A nanobody against a bacterial DUF2007 domain-containing protein

A methionine on a helix of the target, a bacterial DUF2007 domain-containing protein, is the landmark of this site. The starting nanobody surrounds it with side chains from its framework and from two of its binding loops, CDR1 and CDR3, while CDR2 lies farther along the helix. All structures and binding outcomes described here are computed, not measured.

Target sequence: MSSSEKMVEVYRASGEMQARVIQGLLESYGIPCLLKSDAASSVHAFTVDGMGEVRVMVWESMLDEAEKLIQGKDNG

Starting nanobody: QVQLQESGGGLVQAGGSLRLSCAASGNTSGINIMGWYRQAPGKEREFVAGILRTVTAYADSVKGRFTISRDNAKNTVYLQMNSLKPEDTAVYYCAALDLRRNRYYWGQGTQVTVSS

Backbone model:
């Protein structure tokens, strides 16, 4: 059991596809992450309306590193 | 705007294989992530596989049997489906995400039917 360190949001992914590949990216660099989705994230009839958001959560101590990886890697 | 064209679906016997393709056309310069979802009758749509550069992710139910790959020059993603089971029967939807436009694009779906 870790101490009182909490997980914080590093990125708001749009849908499970984006969330899972971002998770894979972070984990490949040794950053554990948790995916958190709202109950209302189900897509309504093939359109992106409420954005079925999935929050990518990391330990607070790793937030800056995770942000740099996501931002630096998104542009390819 | 971006259009996604799926192909490769069909009827196959259990244990068989199919390869799905999805080609993106139009203004594709901002597409970063491509992948697949599926929806079986009476069920919610579920994530199958996604790819961001070389990073891949799979739903647990298909891991080890399905392989996603991408041809960046053609903006085309492929799903190689091996060891197919009746529970893989679904409409498979291609998805692409344009991070710059904050836009999702969806294909019309291709039917995959796995007979027992």

Residues are numbered sequentially along each chain, not by an antibody scheme. Each candidate adds mutations to the template, the best nanobody so far, and is compared with it.

1. Ile33Val + Tyr104Phe. In CDR1, Ile33 lies against target Met17, Gln18 and Val21. In CDR3, Tyr104 touches target Ser14 and Met51 and hydrogen-bonds to the Ser14 backbone. For this pair, predicted binding is lower, and the template stands. No reliable pose emerges. The lost hydroxyl or the thinner hydrophobic cover at position 33 could each be responsible.

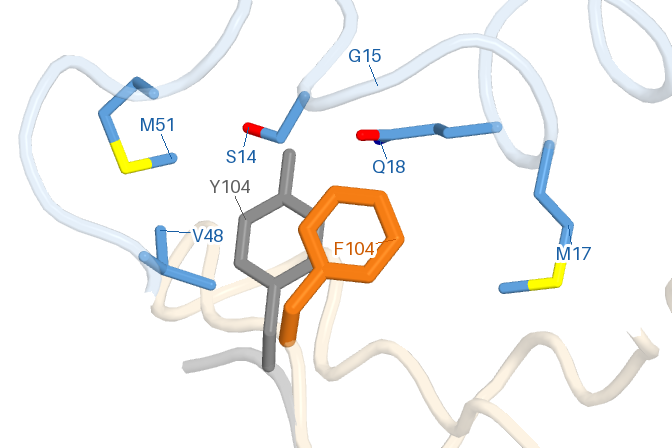
Tyr104Phe overlaid on the template's pose near target Ser14, Met17, Gln18 and Met51, with the old side chain gray, the new one orange and target residues blue. Each close-up shows one of several predicted models, with close polar atoms joined by dashes; the text follows the consensus of the predictions, so the two can differ.

2. Gly50Leu + Arg53Lys. Both lie in CDR2, where Gly50 grazes target Met17 and Val21 and Arg53 hydrogen-bonds to the backbone of target Lys73. The pair appears to impair predicted binding severely and is dropped. The candidate cannot be placed with confidence. Leucine may lack room beside the helix, and lysine may not reproduce arginine's hydrogen bonding.

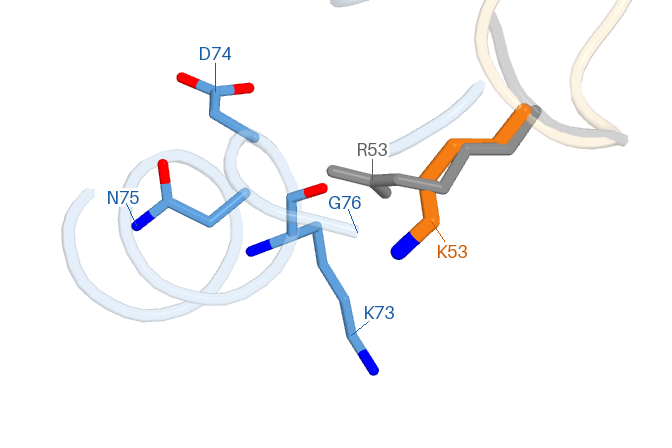
Arg53Lys overlaid on the template's pose, with target Lys73, Asp74, Asn75 and Gly76.

3. Gly35Leu + Leu99Asn. Gly35 of CDR1 just reaches target Met17, and Leu99 of CDR3 rests on target Gln18. This variant gives a large loss of predicted affinity and is set aside. Its pose is uncertain, but a side chain at position 35 plausibly takes space that the methionine needs. Making position 99 polar may add to the cost.

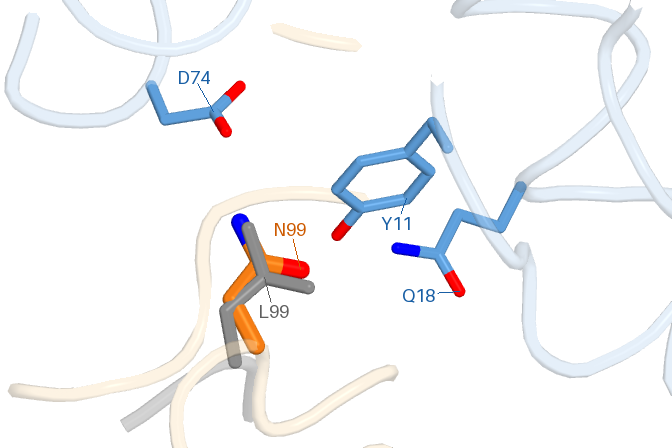
Leu99Asn overlaid on the template's pose, with target Tyr11, Gln18 and Asp74.

4. Leu97Ala. Leu97 of CDR3 presses against target Gln18. The binder with Leu97Ala is predicted to outbind the template and replaces it. Alanine only brushes target Met17 and Gln18, but binder Leu52 now reaches target Ile22, and binder Arg53 hydrogen-bonds to the backbone of target Leu69. Less bulk in CDR3 probably lets CDR2 settle more closely.

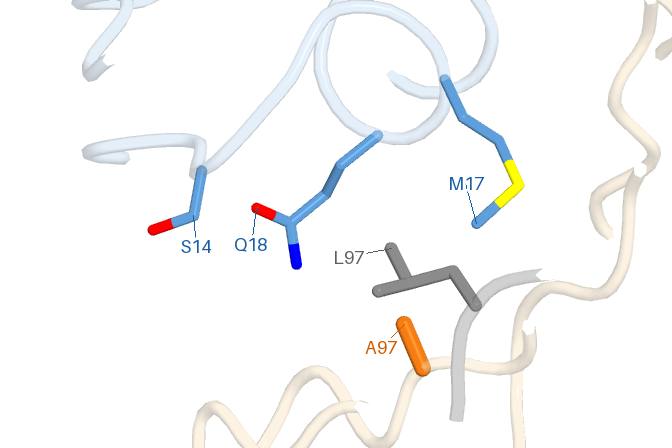
Leu97Ala with target Ser14, Met17 and Gln18.

5. Val55Gly. Val55 of CDR2 covers target Gly24 and Leu25. Grafting this mutation onto the template greatly loosens its modelled grip, so valine stays. No dependable pose is found. A glycine in a helix leaves a shallow hollow for a partner to fill, and valine likely fills the one at target Gly24.

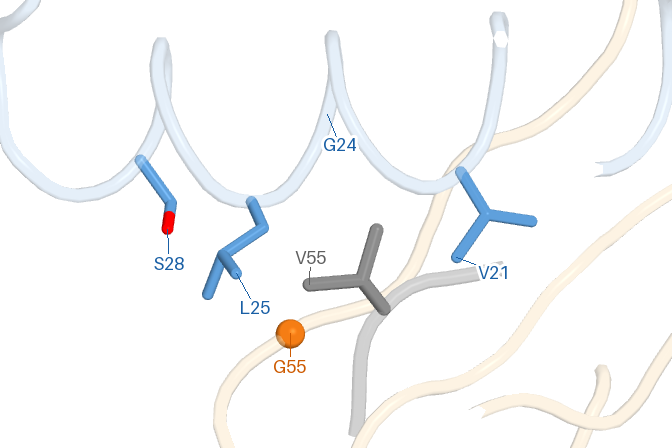
Val55Gly with target Val21, Gly24, Leu25 and Ser28.

6. Gly35Ile + Arg53Tyr. Gly35 lightly contacts target Met17, while Arg53 hydrogen-bonds to the backbone of target Leu69 and Gly72. For this pair, computed binding is far lower, and neither mutation is kept. The pose is unresolved. Isoleucine may crowd the methionine, and tyrosine is a poor substitute for a flexible guanidinium group that can bridge backbone carbonyls.

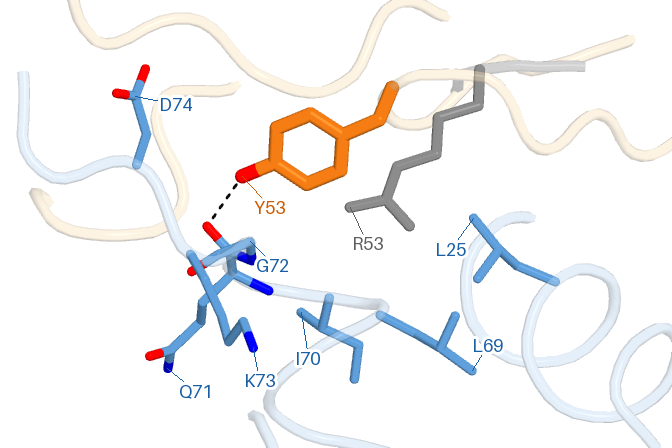
Arg53Tyr with target Leu25 and the stretch from Leu69 to Asp74.

7. Leu52Pro + Tyr104Leu. Leu52 sits on target Val21, Ile22 and Leu25, and Tyr104 both touches and hydrogen-bonds to target Ser14 and Gln18. The mutations appear to weaken predicted binding greatly and are discarded. No trustworthy placement results. Proline could distort CDR2 and uncover the hydrophobic patch, while a leucine side chain at position 104 cannot form hydrogen bonds.

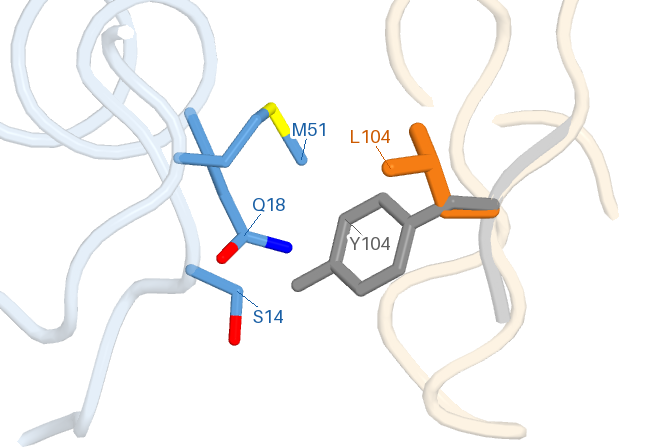
Tyr104Leu overlaid on the template's pose, with target Ser14, Gln18 and Met51.

8. Val55Asn + Arg100Ser. Val55 lies over target Gly24 and Leu25, and Arg100 of CDR3 skims target Gln71. The variant shows a large loss of predicted affinity, leaving the template in place. Both new residues keep the old contacts, which therefore do not explain the result. One possibility is the cost of stripping water from an amide to set it on a nonpolar surface.

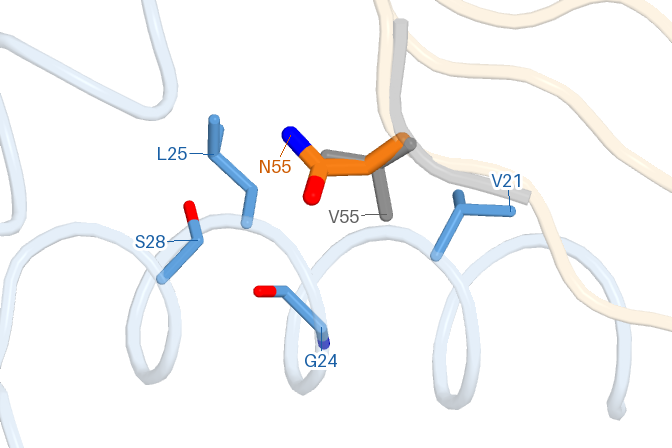
Val55Asn with target Val21, Gly24, Leu25 and Ser28.

9. Leu52Glu. Leu52 of CDR2 occupies the patch formed by target Val21, Ile22 and Leu25. The binder with Leu52Glu is predicted to underperform the template by a wide margin and is dropped. The pose shifts, leaving glutamate in marginal contact with target Gln18, Val21 and Lys73. Binder Tyr37 trades its packing against target Met17 for contact with Glu16, and binder Arg53 loses its bond to target Leu69. The nonpolar patch probably cannot accommodate a carboxylate.

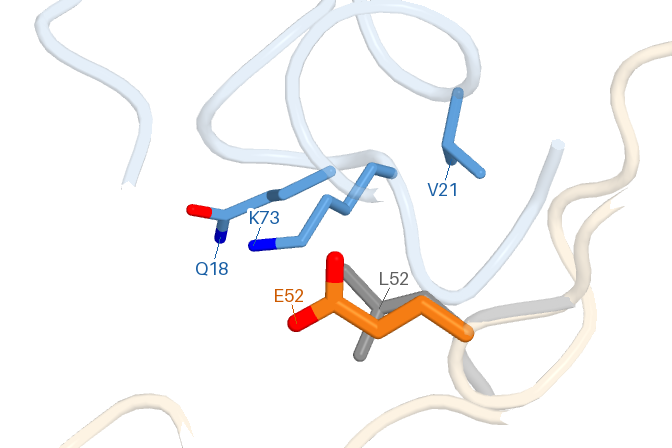
Leu52Glu with target Gln18, Val21 and Lys73, the old binder overlaid on the new pose.

10. Ala97Leu + Arg103Leu. In CDR3, Ala97 brushes target Met17 and Gln18, and Arg103 has no lasting contact. Grafting the pair onto the template loosens its predicted grip, so neither is retained. Leu97 lies against both target residues and Leu103 stays unengaged, while framework Trp106 loses contact with target Met51. As candidate 4 suggests, leucine at position 97 seems to gain local contact at the expense of fit elsewhere.

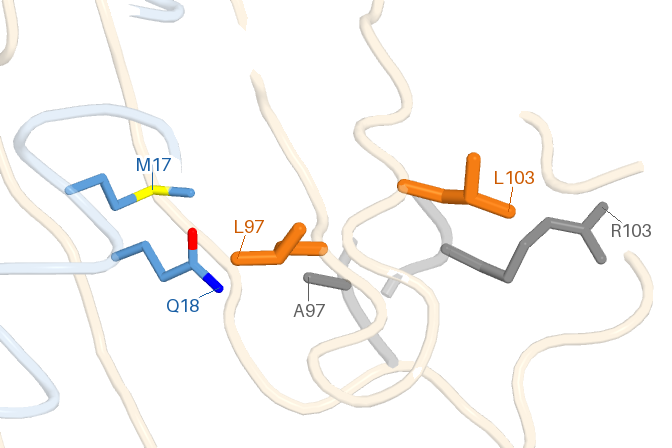
Ala97Leu + Arg103Leu with target Met17 and Gln18.

11. Asn32Asp + Tyr104Glu. Asn32 of CDR1 grazes target Asp74, and Tyr104 hydrogen-bonds to target Gln18 and the Ser14 backbone. For this pair, predicted binding is higher, and the candidate becomes the template. Glu104 hydrogen-bonds to target Ser14 and rests on Gln18, whereas Asp32 has no stable partner. Binder Ile33 gains target Ile22, although binder Tyr58 loses its backbone bond to target Arg20 and binder Ala95 parts from target Met17. A smaller polar residue may suit position 104, but neither mutation is tested alone.

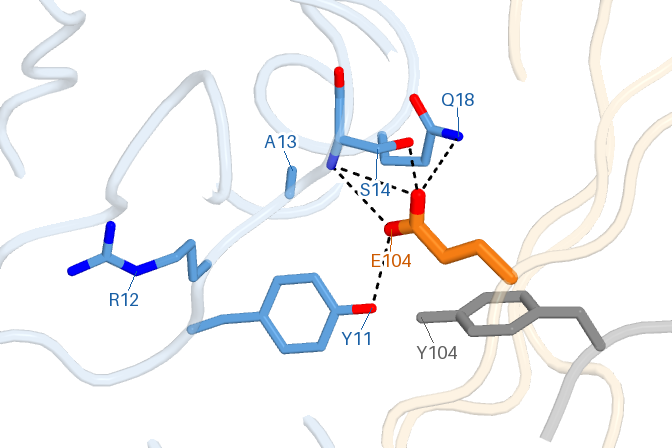
Tyr104Glu with target Tyr11, Arg12, Ala13, Ser14 and Gln18.

12. Arg53Val + Leu99Tyr. Arg53 now hydrogen-bonds to the backbone of target Leu69 and Ile70, and Leu99 nestles among target Tyr11, Ile22 and Ile70. The pair appears to impair modelled binding severely and is not kept. In a shifted pose, Tyr99 retains that packing and adds hydrogen bonds to target Tyr11 and Ile70, but Val53 is disengaged and binder Lys63 nears the similarly charged target Arg20. The lost arginine anchor and the repulsion probably outweigh the new bonds.

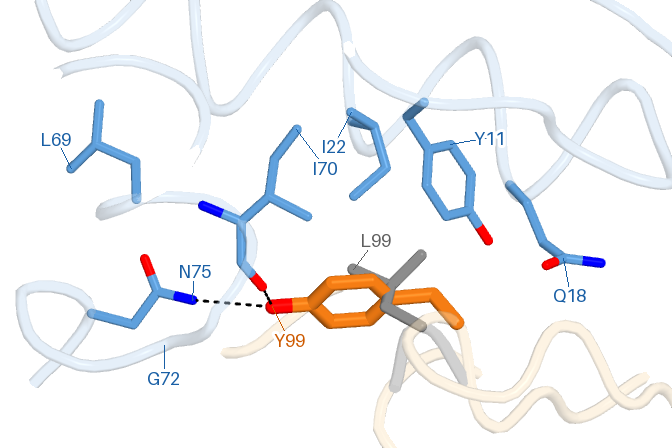
Leu99Tyr with target Tyr11, Gln18, Ile22 and Ile70.

13. Leu52Ala + Glu104Tyr. Leu52 covers target Val21, Ile22 and Leu25, while Glu104 bonds to target Ser14 and touches Gln18. The variant brings a loss of predicted affinity, and the template stands. Tyrosine regains its bond to the target Ser14 backbone and spreads over Met17, Gln18 and Met51. Ala52, however, scarcely reaches target Val21, and binder Ile33 loses target Ile22. Uncovering the hydrophobic patch is a likely cause, though tyrosine may contribute.

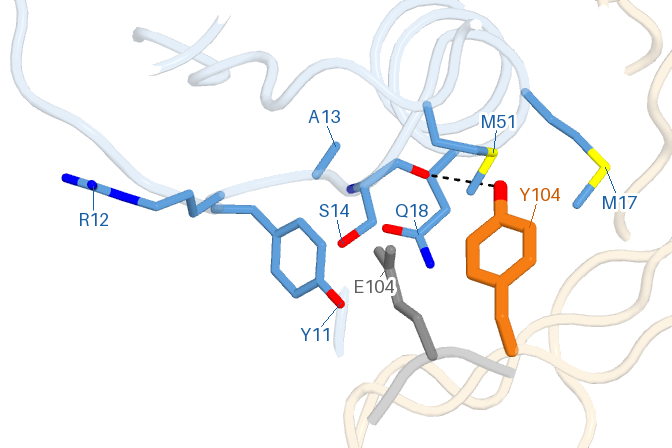
Glu104Tyr with target Ser14, Met17, Gln18 and Met51.

14. Met34Lys + Val55Phe. Met34 of CDR1 has only glancing contact with target Met17, and Val55 fits against target Val21, Gly24 and Leu25. The binder with both mutations is expected to underperform the template and is set aside. Lys34 remains marginal, and Phe55 keeps only target Gly24. The ring may be too large for the hollow. Position 34 usually faces the nanobody core, where lysine could also disturb the fold.

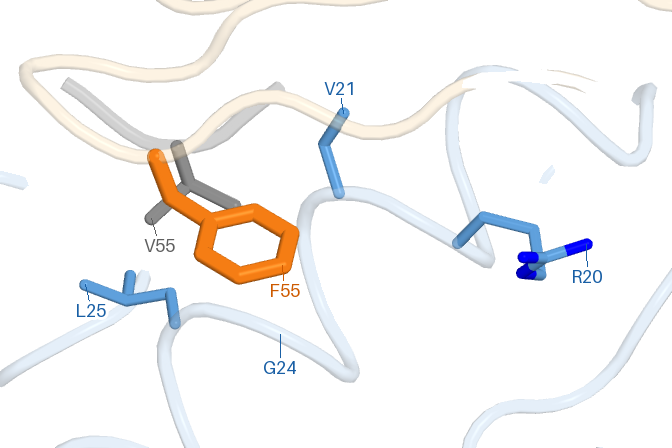
Val55Phe with target Arg20, Val21, Gly24 and Leu25.

15. Tyr58Leu + Glu104Asn. Tyr58 of CDR2 skims target Arg20, and Glu104 bonds to target Ser14 while resting on Gln18. Grafting the pair onto the template improves its predicted grip, and both are carried forward. Asn104 hydrogen-bonds to target Ser14 and Gln18, binder Ala95 regains target Met17, and Leu58 stays peripheral. An amide, which both donates and accepts hydrogen bonds, plausibly suits these neutral polar partners, although a contribution from Leu58 cannot be excluded.

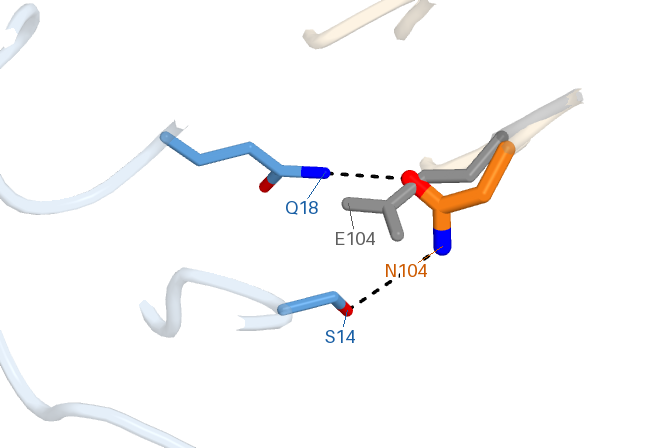
Glu104Asn with target Ser14 and Gln18, the old binder overlaid on the new pose.

16. Gly35Met + Ile51Tyr. Gly35 just meets target Met17, and Ile51 of CDR2 grazes target Val21. For this pair, predicted binding is far lower, and the template is retained. No convincing pose is obtained. Every enlargement of Gly35 accompanies a large loss, which suggests crowding of the target methionine, though each comes with a second mutation.

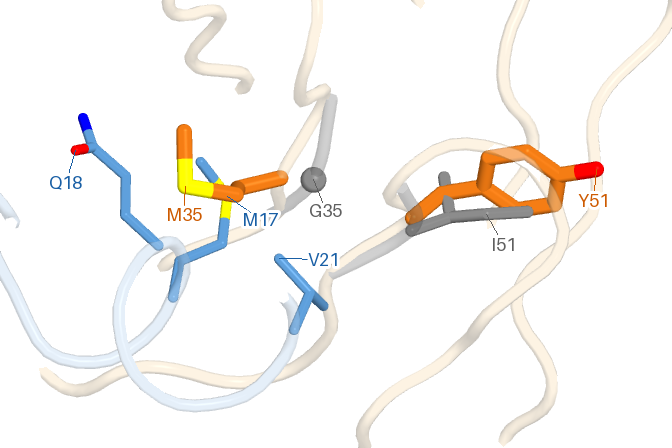
Gly35Met + Ile51Tyr overlaid on the template's pose, with target Met17, Gln18 and Val21.

17. Thr54Gly. Thr54 of CDR2 makes no persistent contact with the target. The mutation appears to have essentially no effect on predicted binding and is not adopted. Glycine is likewise unengaged, so this side chain probably contributes little to recognition.

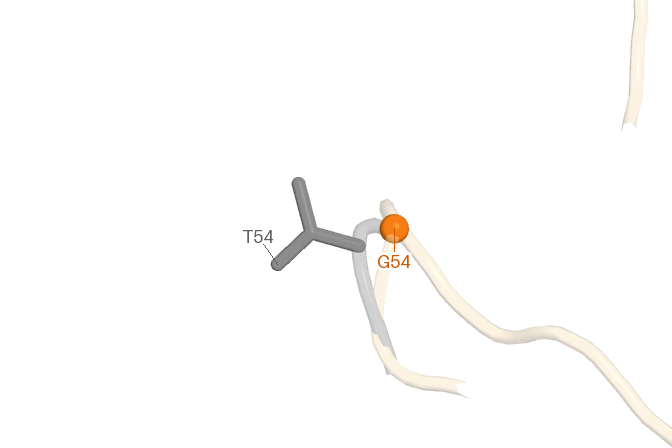
Thr54Gly, with no target residue close enough to be drawn.

The best design is candidate 15, which carries Asn32Asp + Tyr58Leu + Leu97Ala + Tyr104Asn. Its predicted binding is far better than that of the starting nanobody, and its interface is modelled with confidence.

Final nanobody: QVQLQESGGGLVQAGGSLRLSCAASGNTSGIDIMGWYRQAPGKEREFVAGILRTVTALADSVKGRFTISRDNAKNTVYLQMNSLKPEDTAVYYCAAADLRRNRNYWGQGTQVTVSS

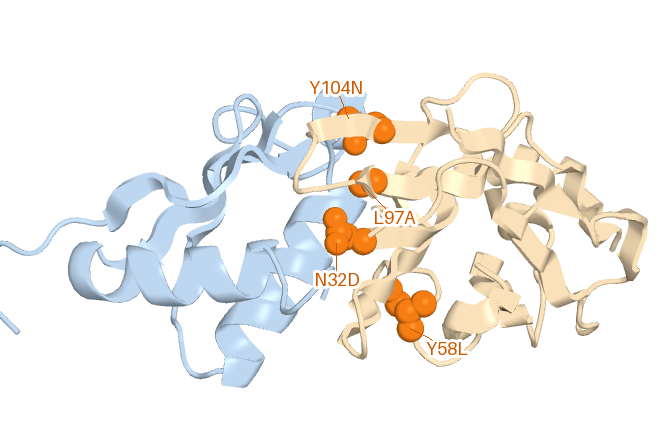
The whole final complex, with the target pale blue, the binder pale orange and the side chains that differ from the start as orange spheres.

The predictions favor a binder that encloses target Met17 without crowding it. Binder Ile33, Tyr37, Phe47 and Ala95 supply the aliphatic and aromatic walls, while Gly35 and Ala97 appear to serve by staying small. Along the helix, target Val21, Ile22, Gly24 and Leu25 are best matched by medium-sized aliphatic residues, leucine at binder position 52 and valine at 55. Binder Leu99 extends the nonpolar contact to target Tyr11 and Ile22, and framework Arg45 and Trp106 lie against target Met51.

Around this core, the predictions favor hydrogen bonds: arginine at binder position 53 for the backbone of target Leu69 and Ile70, and a compact polar residue such as asparagine at 104 for target Ser14 and Gln18. Single mutations argue against a negative charge at binder position 52, glycine at 55 and leucine's bulk at 97. Paired mutations argue, less directly, against enlarging Gly35 or Gly50, shortening Leu52, replacing Arg53, or placing a polar or aromatic side chain at 55.